The target was the DNA-directed RNA polymerase subunit alpha C-terminal domain-containing protein from Morganella morganii: MARFEILTRGDSFPEILELGLSVRAANCLKQAGIVTTGLLLKETEVNLLRIPGIGSQILREIIESIKPFGLKLKKDSNSE

The starting design was an antibody Fv: VH: EVQLVESGGGVVQPGGSLRLSCAASGFTFSDYFMHWVRQAPGKGLEWVSVIEDEGGDTYYADSVKGRFSISRDDSKNSLYLQMNSLRTEDTALYYCAKGIEYDDDVFLFLKYIMDVWGQGTTVTVSS VL: QSVLTQPPSASGTPGQRVTISCSGSSSNILYYGVNWYQQLPGTAPKLLIYSNNQRPSGVPDRFSGSKSGTSASLAISGLQSEDEADYYCAAFKIGFTVVFGGGTKLTVL

Antibody residues are labelled HC (heavy chain) or LC (light chain) and numbered sequentially along each chain; unlabelled residues belong to the target. All structures and changes in binding were computed, and none was checked by experiment.

The site centred on the target's stretch from Lys67 to Lys75, mostly loop. In CDR-H3, HC Val106, HC Leu108 and HC Phe109 made backbone hydrogen bonds with Gly70 or Lys72, while HC Phe107 lay against Phe13 and Leu71. The light chain gathered around Pro68 and Phe69 and also covered Ser12 to Pro14. HC Glu52 and HC Asp57 formed salt bridges with Lys67, and HC Asp105 with Lys72 and Lys75.

## Variant 1: HC L110Y + LC I94V

HC L110Y + LC I94V was predicted to strengthen binding greatly. In CDR-H3, HC Leu110 had made no stable contact, whereas the tyrosine packed against Ile6. In CDR-L3, the smaller LC Val94 kept the isoleucine's contact with Phe69. HC Val2 and HC Phe27 also picked up Met1. A better hold on the target's N-terminal segment is a plausible explanation, but neither mutation was tried alone. Both were carried into the working design.

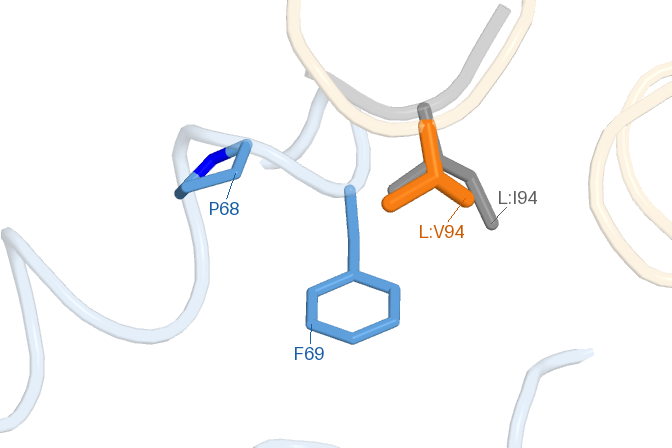
LC I94V near Pro68 and Phe69, with the old side chain in gray, the new one in orange and target residues in blue. In every panel, a dashed line is a polar contact in that particular model; only those that persist from model to model count as bonds in the text.

## Variant 2: LC Q54N

LC Q54N scored level with the working design and was not kept. LC Gln54, in CDR-L2, had rested on Leu7, while the shorter asparagine only grazed Glu5, Ile6 and Leu7. The glutamine's contact apparently contributed little.

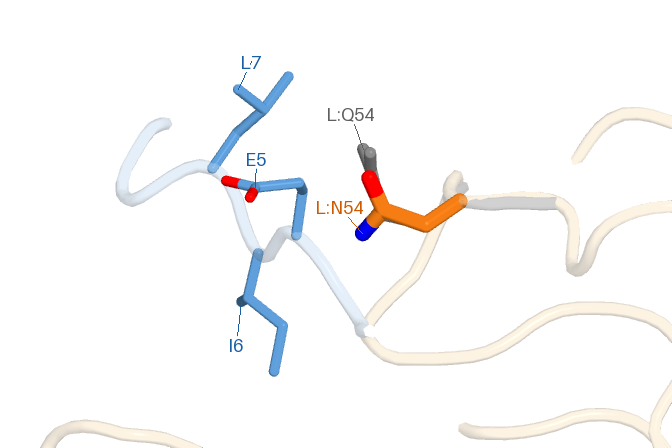
LC Q54N beside Glu5, Ile6 and Leu7.

## Variant 3: HC Y102W

With HC Y102W, computed binding went down sharply, so the tyrosine stayed. Both rings packed against Ile6 from CDR-H3, but with tryptophan, HC Ile100 lost Phe4, and HC Val2 and HC Phe27 lost Met1. The bulkier indole may have kept the N-terminal segment from settling against the antibody.

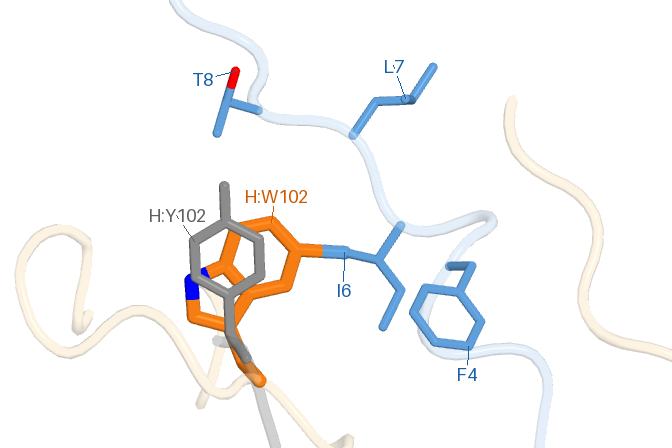
HC Y102W with Phe4, Ile6, Leu7 and Thr8.

## Variant 4: LC F96L

LC F96L ranked higher and joined the working design. Leucine at this CDR-L3 position packed against Lys67 and Pro68, just as phenylalanine had, and elsewhere a salt bridge between HC Glu101 and Arg3 disappeared. The contacts did not explain the gain, though a smaller aliphatic side chain may fit this spot more comfortably.

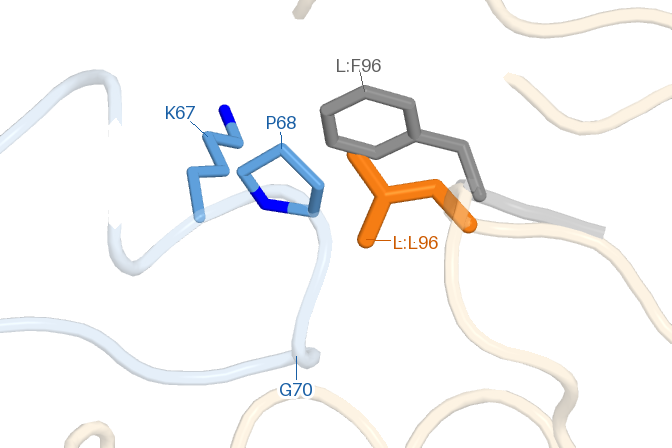
LC F96L next to Lys67, Pro68 and Gly70.

## Variant 5: HC E101Q

HC E101Q left computed binding essentially unchanged and was set aside. Glutamate and glutamine alike only brushed Phe4 from CDR-H3. With the bridge to Arg3 already gone, the negative charge seemed to have little to do.

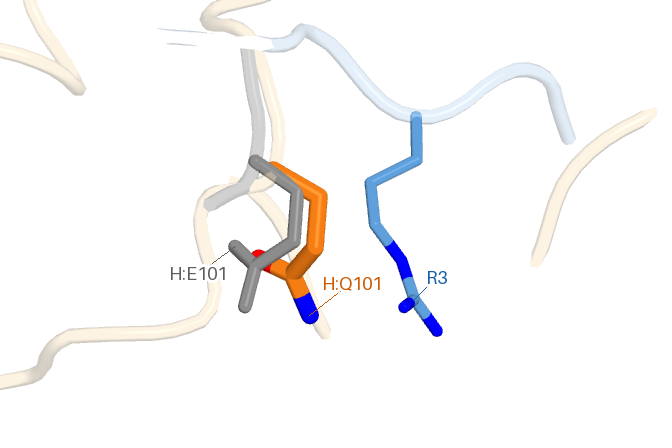
HC E101Q near Arg3.

## Variant 6: LC Y32G

LC Y32G was predicted to weaken binding and was dropped. LC Tyr32, in CDR-L1, had both packed against Phe69 and hydrogen-bonded to its backbone, whereas glycine made no lasting contact. LC Tyr31 gained Phe69 and LC Leu30 gained Ser12, while HC Tyr59 lost a hydrogen bond to Lys67. The neighbours apparently could not replace a side chain that offered both a ring and a hydroxyl.

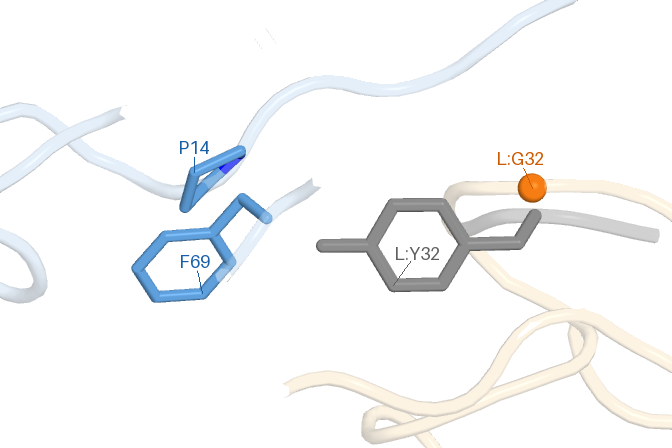
LC Y32G with Pro14 and Phe69.

## Variant 7: HC E101D + LC L96G

HC E101D + LC L96G scored below the working design, and neither mutation was retained. HC Asp101 lost even the faint touch on Phe4. LC Gly96 made a backbone hydrogen bond with Pro68 but gave up the leucine's packing on Lys67 and Pro68.

The pose shifted, bringing new contacts with Leu7, Arg9 and Leu71 while separating HC Val2 from Met1, HC Ile100 from Phe4 and HC Tyr59 from Lys67. Removing the leucine side chain was the likelier cause, although the pairing left that unproven.

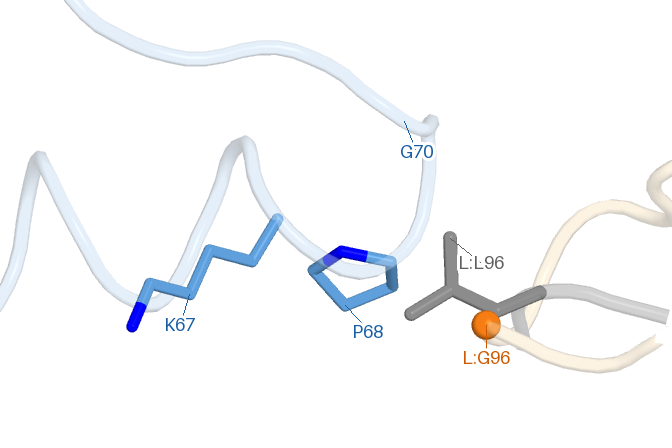
LC L96G beside Lys67, Pro68 and Gly70.

## Variant 8: HC D105E

HC D105E ranked about the same, and the aspartate was left in place. The longer glutamate preserved the salt bridge from CDR-H3 to Lys75, though not the packing against it. A flexible lysine can probably meet a carboxylate at either length.

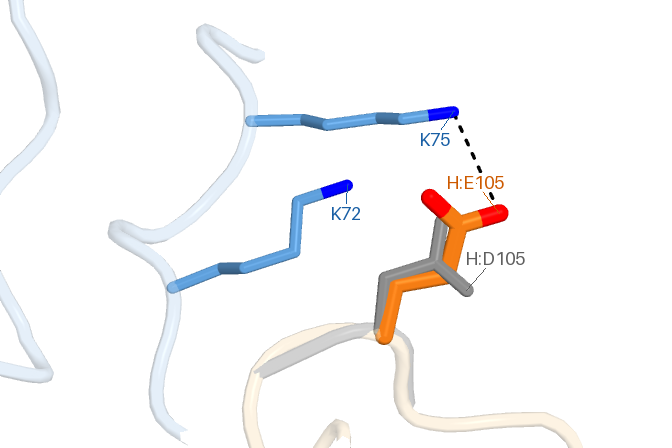
HC D105E with Lys72 and Lys75.

## Variant 9: HC D105Q + HC L108Y

HC D105Q + HC L108Y was inferior by the score and was discarded. Neutral HC Gln105 still lay against Lys75 but could not form the salt bridge. HC Tyr108 kept the leucine's contacts with Gly70 and Lys72, added Leu71, and traded packing on Lys67 for a hydrogen bond to its backbone.

The antibody moved on the target: HC Asp104 paired with Arg3, but HC Glu52 and HC Tyr59 let go of Lys67, and HC Val2 of Met1. The lost charge, the larger ring or both could have been responsible.

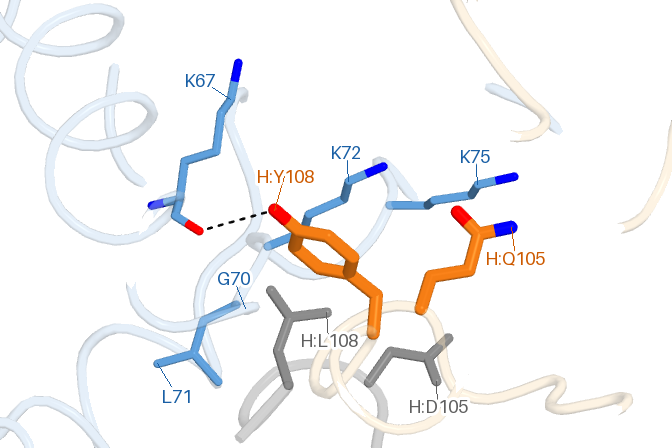
HC D105Q + HC L108Y among Lys67, Gly70, Leu71, Lys72 and Lys75.

## Variant 10: LC F92L

LC F92L ranked far lower, so the phenylalanine remained. From CDR-L3, its ring had covered Phe69 and Gly70. The leucine variant could not be placed reliably on the target, leaving no new contacts to interpret. A flat ring may be needed against the backbone that Gly70 leaves exposed.

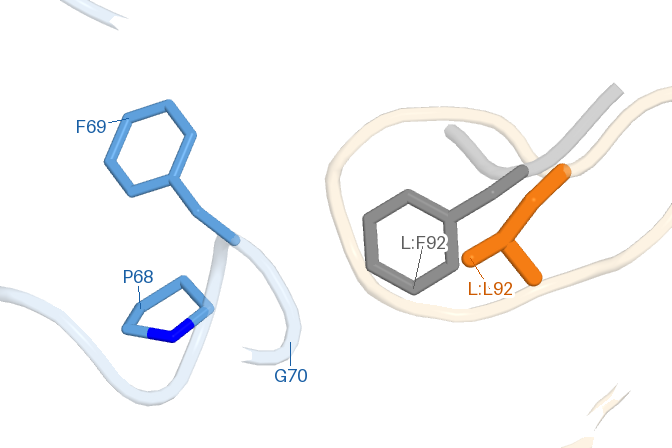
LC F92L next to Pro68, Phe69 and Gly70.

## Variant 11: HC D103S

HC D103S made no appreciable difference to predicted binding and was not adopted. Serine gave up the CDR-H3 aspartate's salt bridge with Arg3 and found no other partner, and HC Val2 slipped off Met1. Charge pairs exposed to water often add little, which may have been the case here.

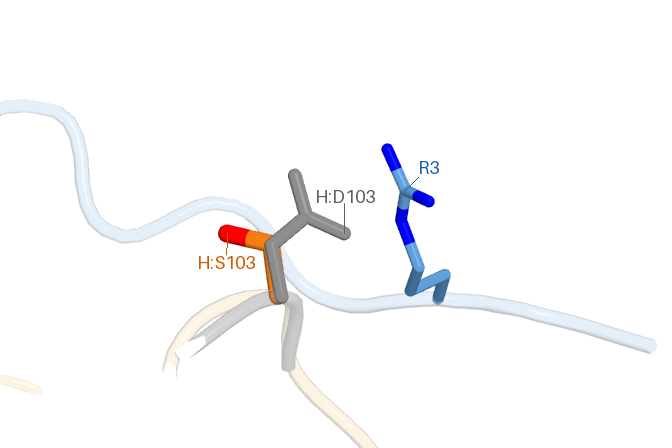
HC D103S near Arg3.

## Variant 12: HC V106W

HC V106W was predicted to weaken binding severely and was rejected. Like valine, tryptophan packed against Leu41 and Lys74 and kept the backbone bond with Lys72; it even added a hydrogen bond to the Leu41 backbone. However, the pose changed. HC Phe107 gained Leu7 and LC Tyr32 gained Phe13, while HC Val2, HC Ile100 and HC Asp103 lost Met1, Phe4 and Arg3, respectively. The indole was probably too large to fit without displacing the rest of the antibody.

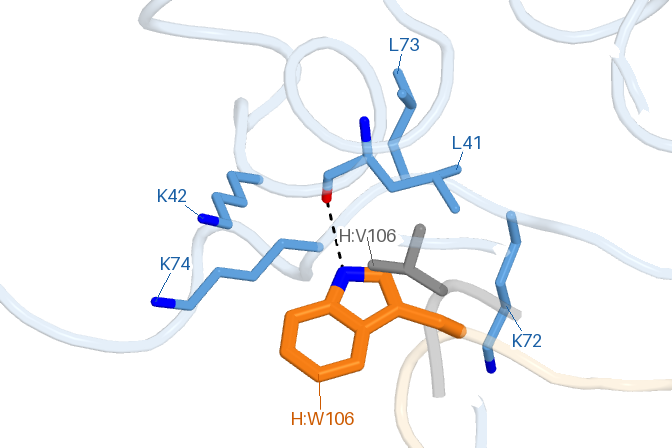
HC V106W with Leu41, Lys42, Lys72, Leu73 and Lys74.

## Variant 13: HC Y59K

HC Y59K scored on a par with the working design, which kept its tyrosine. The hydrogen bond from this CDR-H2 position to Lys67 vanished, and the new lysine made no persistent contact. That bond appeared dispensable, perhaps because Lys67 still had acidic partners.

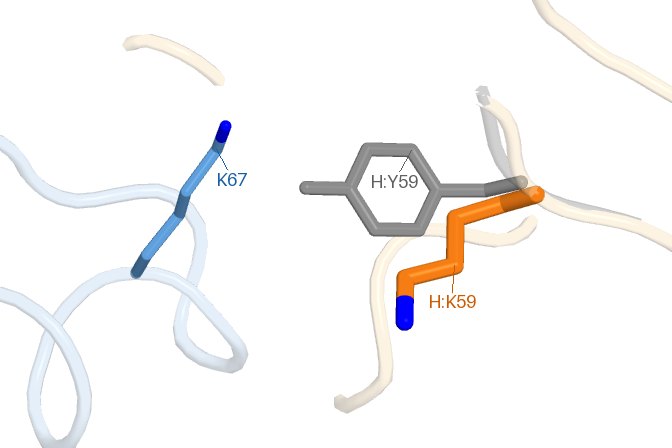
HC Y59K near Lys67.

## Variant 14: HC F27M

Computed binding held steady with HC F27M, which was not carried forward. HC Phe27, in CDR-H1, had by now only skimmed Met1. Methionine made no regular contact, and HC Val2 lost Met1 too, suggesting that the very tip of the target mattered little.

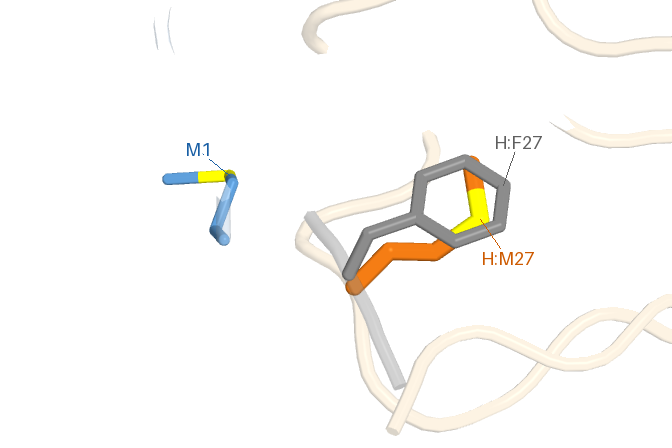
HC F27M beside Met1.

## Variant 15: HC E101F

HC E101F ranked neither higher nor lower, and the glutamate stayed. The ring came only into glancing contact with Phe4, as glutamate and glutamine had. Added hydrophobic bulk seemed to find no surface to bury here.

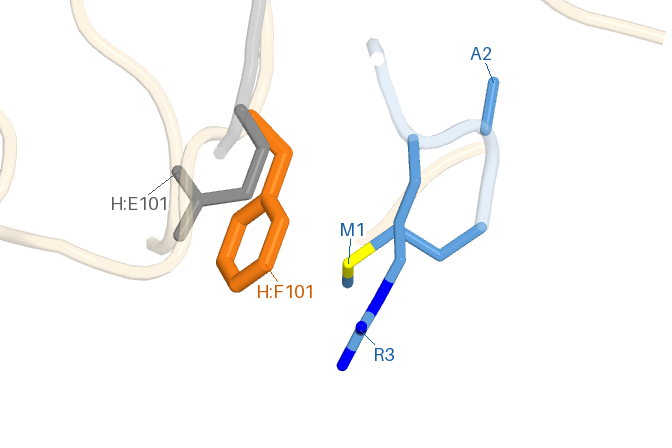
HC E101F with Met1, Ala2 and Arg3.

## Variant 16: HC D57N

HC D57N had little effect on predicted binding and was passed over. In CDR-H2, the salt bridge to Lys67 dwindled to a faint contact, and HC Tyr59 lost its hydrogen bond to the same lysine. The remaining bridge from HC Glu52 may have been enough.

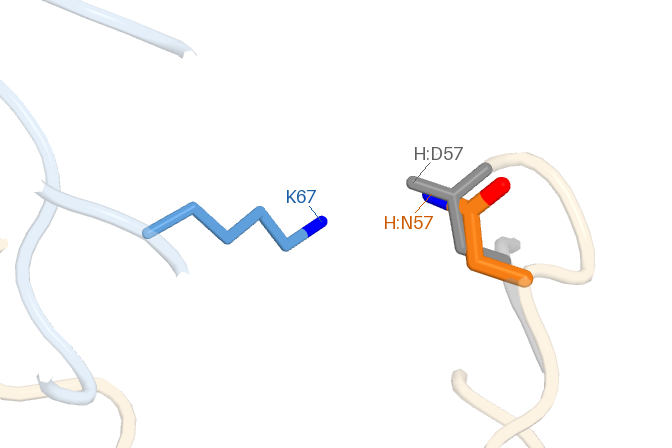
HC D57N near Lys67.

## The final design

The best design was variant 4, which carried HC L110Y + LC I94V + LC F96L. It scored far above the starting design, and its interface was predicted with confidence.

Final sequence: VH: EVQLVESGGGVVQPGGSLRLSCAASGFTFSDYFMHWVRQAPGKGLEWVSVIEDEGGDTYYADSVKGRFSISRDDSKNSLYLQMNSLRTEDTALYYCAKGIEYDDDVFLFYKYIMDVWGQGTTVTVSS VL: QSVLTQPPSASGTPGQRVTISCSGSSSNILYYGVNWYQQLPGTAPKLLIYSNNQRPSGVPDRFSGSKSGTSASLAISGLQSEDEADYYCAAFKVGLTVVFGGGTKLTVL

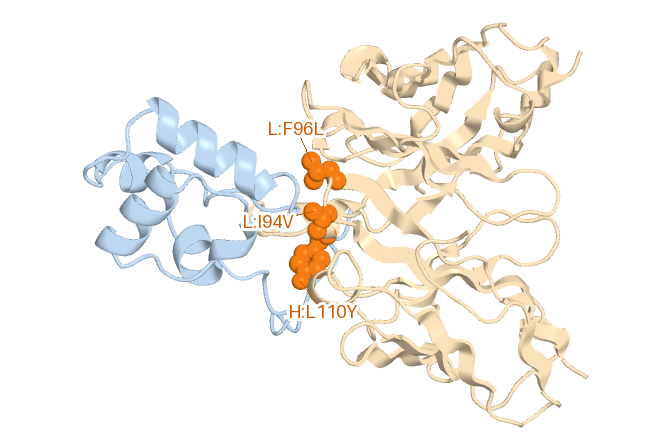
The final complex, with the target in pale blue, the antibody in pale orange and side chains that differ from the start as orange spheres.

## What the predictions favored

The modelled interface rested on CDR-H3 backbone bonds to Gly70 and Lys72, surrounded by closely fitted side chains. Around Phe69 and Gly70, the predictions favored aromatic rings at LC Tyr32 and LC Phe92. Against Lys67 and Pro68, LC Leu96 did better than phenylalanine, and the space by Leu41 and Lys74 suited the compact HC Val106. On the N-terminal segment, HC Tyr102 and HC Tyr110 covered Ile6, although the latter's benefit was never separated from that of LC Val94.

Polar contacts were more forgiving. Either acid at HC position 105 served Lys75, and HC Asp57, HC Tyr59 and HC Asp103 could each be replaced without a clear predicted cost. The changes to avoid were tryptophan at HC positions 102 and 106 and removal of the rings at LC positions 32 and 92. Both double mutations that shifted the pose also fared worse, so the predictions favored preserving the overall fit over collecting new contacts.